The starting design is a helical minibinder of 68 residues that lays its first helix across the β-strands of a single-stranded DNA-binding protein from Bradyrhizobium.

Target sequence: MSIEAAFFGTLGRDAECKTSGAGKNYLRLNVRVGDGKDQQWITVAVFDDDALARADKMTKGARVYTEGRLSVSEWTGTDGAKRLGLSVMASHCRLAHIGRLKRDLDALAGRSF

Starting binder sequence: HEEEEEEESEESFFMFFLMFRFAGIFENMMAEGMSPKEIYKNMKKIFKDEGVSEEMVKMLFNKVLKEQ

Co-folded model of the target and the binder:
């Protein structure tokens, strides 16, 4: 049994292409979800071939949509504060264009009776 | 007979994801200025609560160091 998560977020740095111990290529992403006080960082592993093919476009500041298996760990920082380690093994990950989504929503609102 | 692709191997997914989580937490602790010794001590504590043996934690810690 596992927890499945789905979220939009922003890359905090360029995606890294890595190789697993089993020899499979994957992307490592650092994804920021939310802003300000609700902000969460999630580390994402992506094995999806379509995402790997677009790795050069997964740069710092890119918007992404992710679905996958979530794991949460709690650890204590050097100041004694509790930290969360959030990791996702993605079953799906794609580039998302927030500006396009906003334009689509604005168009729908402008045409309503 | 389960001759399916990589997703069939529950052990393979478990080991990969465990190592991936180790790498992520390791990097966060490094960013806070923890030494490798402090990181190892913390990782043992975290994964003890998840039922991961100390031997397994040691192996993963060494693998993450070599693959960084």
């Amino acid at each position: 049994m596992s927890i499945e998560a789905a979220f939009f977020g922003t890359l905090g740095r360029d995606a890294e292409c890595k190789t697993s111990g089993a020899g499979k290529n994957y992307l490592r992403l650092n994804v920021r979800v939310g802003d300000g006080k609700d902000q969460q960082w999630i580390t994402v592993a992506v094995f999806d071939d379509d995402a790997l093919a677009r790795a050069d476009k997964m740069t710092k500041g890119a918007r992404v949509y992710t679905e996958g298996r979530l794991s949460v760990s709690e650890w204590t920082g050097t100041d004694g504060a509790k930290r969360l380690g959030l990791s996702v093994m993605a079953s799906h990950c794609r580039l998302a264009h927030i500006g396009r989504l906003k334009r689509d929503l604005d168009a729908l609102a402008g045409r309503s009776f | 007979h389960e001759e399916e692709e990589e997703e069939e191997s529950e052990e393979s997914f478990f080991m990969f994801f465990l190592m991936f989580r180790f790498a992520g937490i390791f990097e966060n602790m490094m960013a806070e200025g923890m030494s490798p010794k402090e990181i190892y001590k913390n990782m043992k504590k975290i994964f003890k609560d998840e039922g991961v043996s100390e031997e397994m934690v040691k192996m993963l810690f060494n693998k993450v160091l070599k693959e960084q």

Binder residues F13, F16, F17 and F20 cover a patch that includes the target's Y26, A45, F47 and M89. Farther along, binder I25, N28, M29, E32, M34 and I46 gather around target W75. Two binder glutamates form salt bridges, E27 with target R13 and R28, and E32 with target R83.

All structures and binding outcomes here come from computation, not experiment. Each trial mutates the reference, meaning the best binder so far.

The first trial, F16→M, underperforms in silico. In the reference, this first-helix ring rests against target S20, Y26, A45, F47 and M89, whereas the mutant cannot be placed reliably. A flexible methionine probably makes a poor substitute for a flat ring among aromatic neighbours.

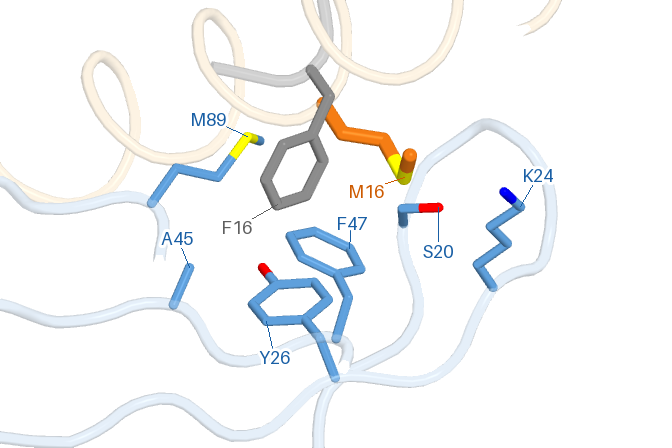
F16→M near target Y26, A45, F47 and M89, with the old side chain gray, the new one orange and target residues blue. Dashes in these pictures mark polar contacts in a single prediction; a bond that most other predictions lack is treated as absent in the text.

The pair F16→H/F20→M is expected to hurt, and its binding mode is uncertain. Histidine puts a smaller, more polar ring at position 16, while methionine replaces the ring lying on target Y26, R28, T43, V44, A45 and S87. Either could be responsible.

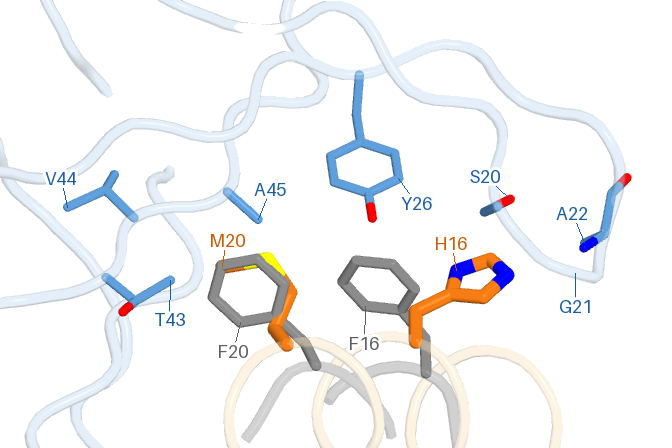
F16→H/F20→M beside target S20, Y26, T43, V44 and A45.

F17→V/F20→Y also underperforms in silico, with no dependable model of the complex. Valine shortens a side chain that reached target R69, S71, S87, V88 and M89. Tyrosine adds a hydroxyl that may be hard to accommodate near target A45, but the two effects cannot be separated.

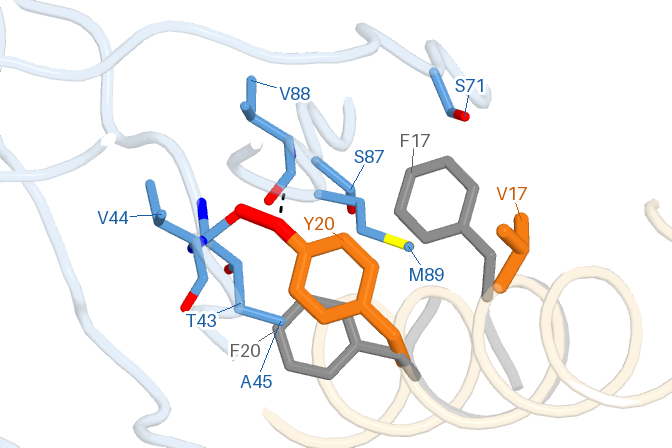
F17→V/F20→Y with target T43, A45, S71, S87 and M89.

With F16→Y/E50→K, the design underperforms by a wide margin in silico and its placement is unresolved. Binder E50, on the second helix, only grazed target S73. Suspicion therefore falls on the hydroxyl added at the closely packed position 16, although the charge reversal may contribute.

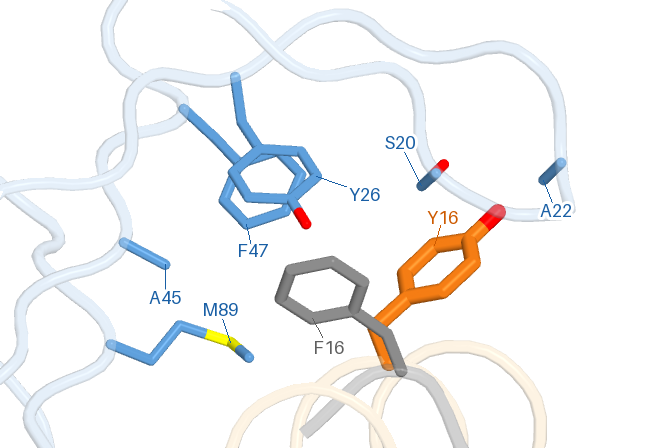
F16→Y among target S20, Y26, A45, F47 and M89.

E27→Y is expected to hurt. The glutamate paired with target R13 and R28, and a neutral tyrosine cannot supply that negative charge. This plausibly explains the result, though the mutant's pose is too uncertain to inspect.

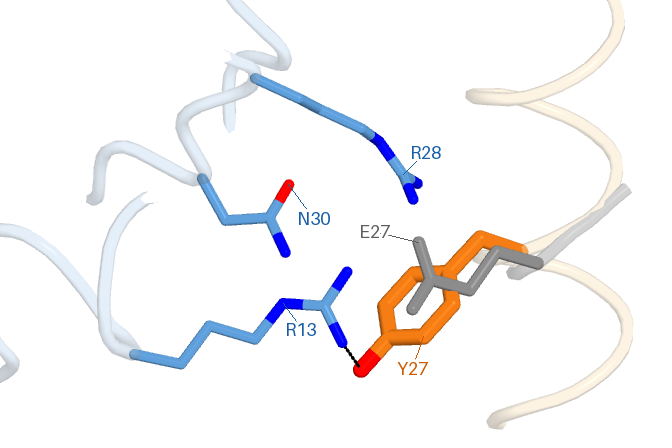
E27→Y facing target R13, R28 and N30.

Next, E27→R/E50→M underperforms in silico, again without a trustworthy pose. Arginine brings positive charge to a site facing target arginines, so repulsion is a reasonable guess. Any contribution from the peripheral position 50 is unknown. The starting design remains the reference.

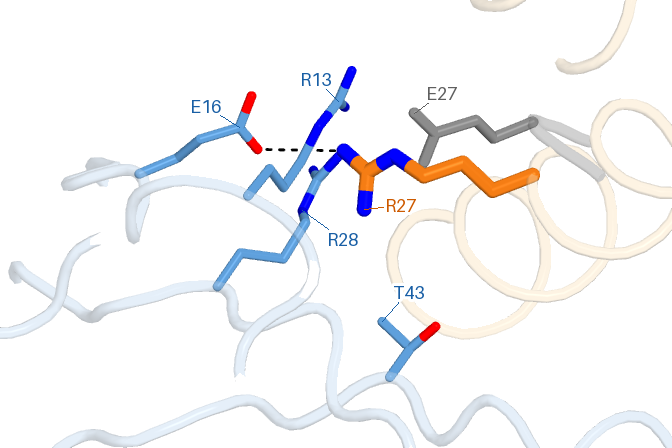
E27→R near target R13, E16 and R28.

F20→L outperforms the reference in silico. Leucine keeps the contacts with target T43, V44, A45 and S87, while giving up those with Y26 and R28 in this model. Elsewhere, binder E27 trades its salt bridge to target R28 for a hydrogen bond to N30, binder E32 settles against target R83, and binder E67 pairs with target K18. A compact, branched side chain may let the helix seat better. L20 is carried forward.

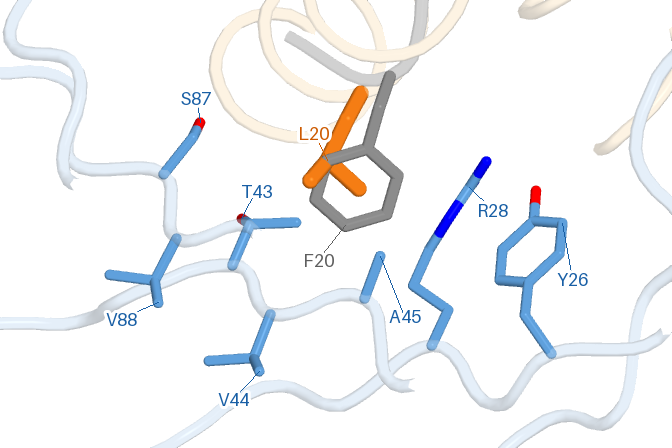
F20→L over target T43, V44, A45 and S87.

The combination E32→R/I46→L is expected to hurt. R32 still lies against target W75, but it loses the hydrogen bond to the T78 backbone and sets a positive charge beside R83, where there was a salt bridge. On the second helix, L46 leaves target W75 and only brushes E74. Binder M34 also loses touch with target W75 and G77, so both mutations may loosen this cluster.

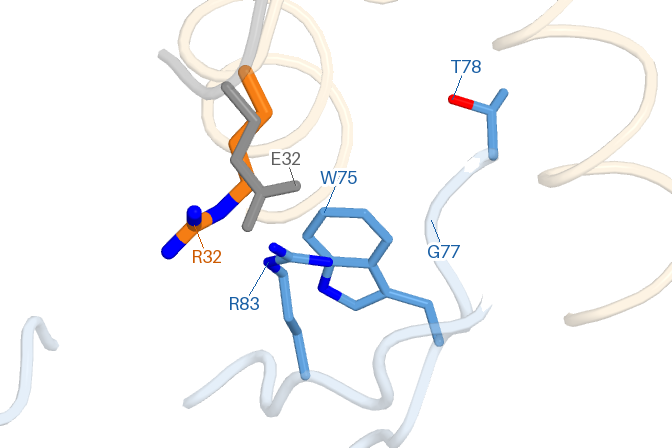
E32→R beside target W75, G77, T78 and R83.

F17→S/I25→L outperforms in silico. Serine gives up the ring's packing on target R69, S71, S87 and M89, and binder R21 loses its hydrogen bond to target S71. Meanwhile, L25 holds on to target W75 and adds S73. That wider reach may outweigh the losses, or removing a bulky ring may ease the fit. Both mutations enter the reference.

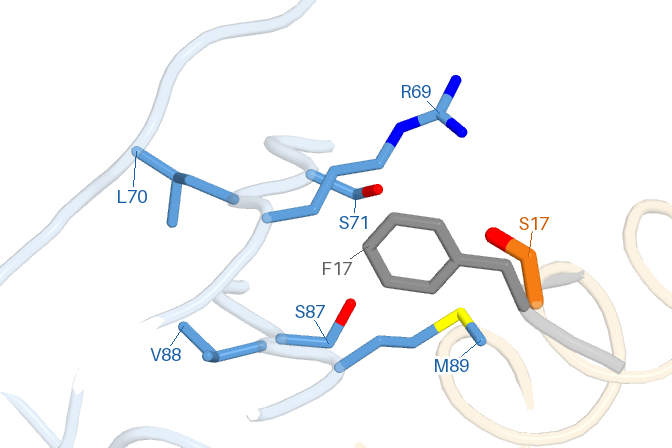
F17→S near target R69, S71, S87 and M89.

E6→A/M19→F is expected to help. Neither residue at position 6 makes lasting contact with the target, and F19 merely skims target Y26 and R28, much as methionine skimmed R28. Binder L20 gains contact with target M89, and binder E67 with K18. The mutated residues' own contacts explain little, so the benefit may be indirect. Both are kept.

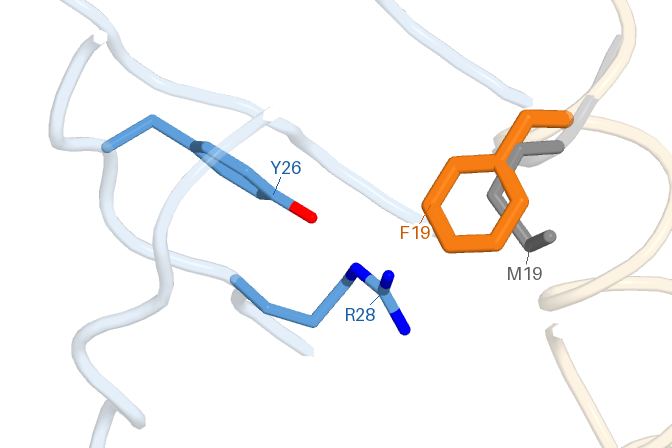
M19→F alongside target Y26 and R28.

A23→I leaves the prediction essentially unchanged. The larger side chain rests on target R28, which alanine hardly reached, but binder L20 loses that same contact and binder E67 packs less against target K18. Gains and losses appear to cancel, and A23 stays.

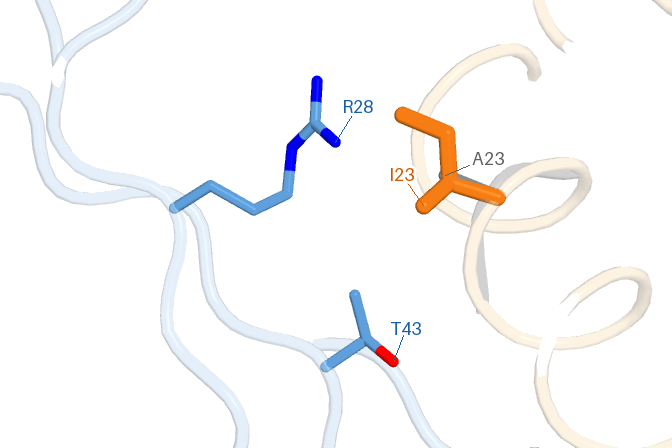
A23→I next to target R28 and T43.

L25→F/E32→N is expected to hurt badly. F25 keeps target S73 and W75 and adds G85, while N32 retains W75 and hydrogen bonds to T78. However, the neutral amide cannot form the salt bridge with target R83, and binder L20 slips off target R28. The missing charge is a likely cause, though the bulkier ring may share the blame.

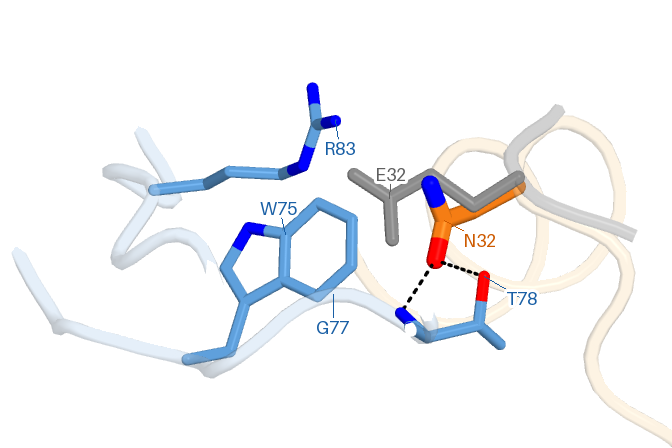
E32→N with target W75, G77, T78 and R83.

E3→I/N28→Q performs about as well as the reference in silico. Position 3 stays clear of the target. The longer Q28 remains on target W75 and reaches the L84 backbone with a hydrogen bond, which may be worth little if it simply replaces one to water. Neither mutation is retained.

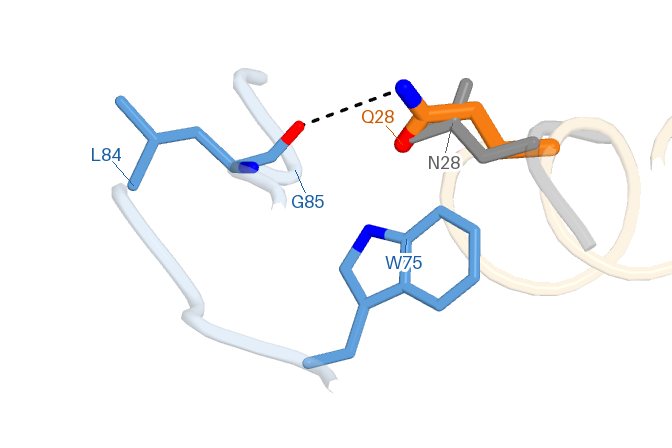
N28→Q near target W75, L84 and G85.

Little predicted change follows R21→Q/M30→K. Glutamine reproduces arginine's packing on target S71 and its hydrogen bond to S73, suggesting that position 21 does not need a positive charge. Position 30 makes no persistent contact in either form. The reference stands.

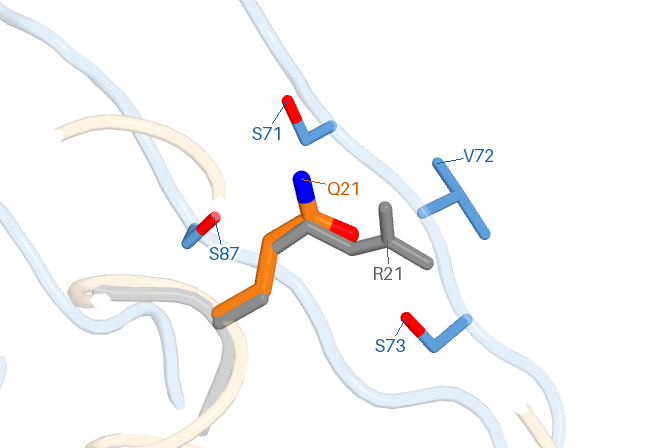
R21→Q beside target S71, V72 and S73.

R21→E/E32→V underperforms heavily in silico. E21 still touches target S71 but drops the hydrogen bond to S73. V32 keeps only target W75, losing the hydrogen bonds to T78 and the salt bridge to R83. Polar interactions vanish at both sites, so neither can be singled out.

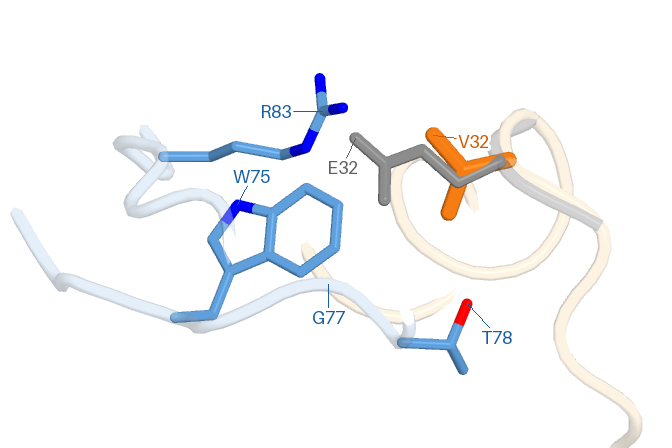
E32→V among target W75, G77, T78 and R83.

E10→A/E27→D is predicted to be roughly neutral. Position 10 has no stable target contact before or after. Aspartate preserves the salt bridge with target R13 and hydrogen bonds to N30. Set against tyrosine and arginine, this suggests that charge matters more than length at position 27. The pair is not adopted.

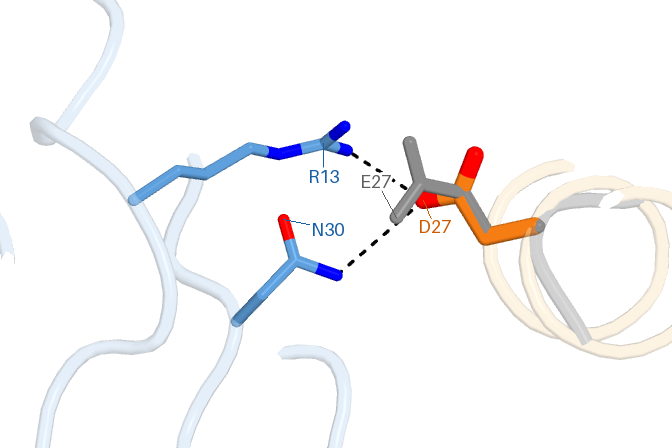
E27→D facing target R13 and N30.

The best design overall carries E6→A/F17→S/M19→F/F20→L/I25→L. It far outperforms the starting design in silico, and its interface is predicted with confidence.

Final binder sequence: HEEEEAEESEESFFMFSLFLRFAGLFENMMAEGMSPKEIYKNMKKIFKDEGVSEEMVKMLFNKVLKEQ

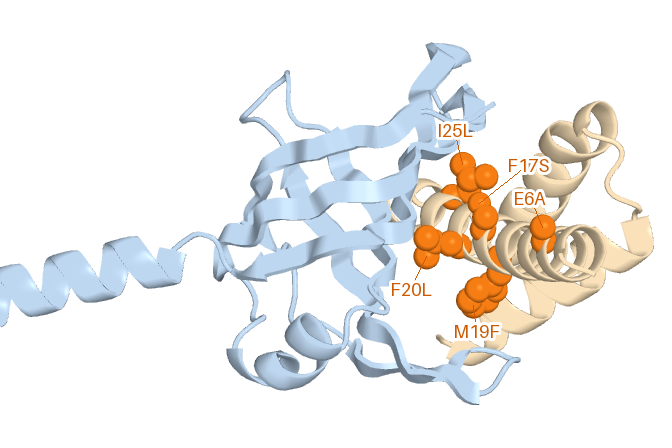
The whole final complex, with the target pale blue, the binder pale orange and side chains that differ from the start as orange spheres.

The predictions favor a binder that covers two hydrophobic areas of this target. At the first, binder F13 lies on target R69 and M89, F16 sits against Y26, A45 and F47, and L20 covers T43, V44, A45 and S87. Phenylalanine is preferred at position 16 and leucine at 20, while 17 need not be large. At the second, binder L25, N28, M29, M34 and I46 surround target W75 with mostly nonpolar side chains.

Around these areas, the models favor acids facing the target's basic residues: glutamate or aspartate at binder position 27 for R13, and glutamate at 32 for R83 and nearby T78. Binder E67 also pairs with target K18 and R28, though it is never varied. Arginine or glutamine at binder position 21 can hydrogen bond to target S73.

The changes to avoid are replacing F16 and removing or reversing the charge at 27 or 32, with the caveat that position 32 is only tested alongside other mutations. Extra contacts alone are not expected to help when they displace existing ones or come with the loss of a salt bridge.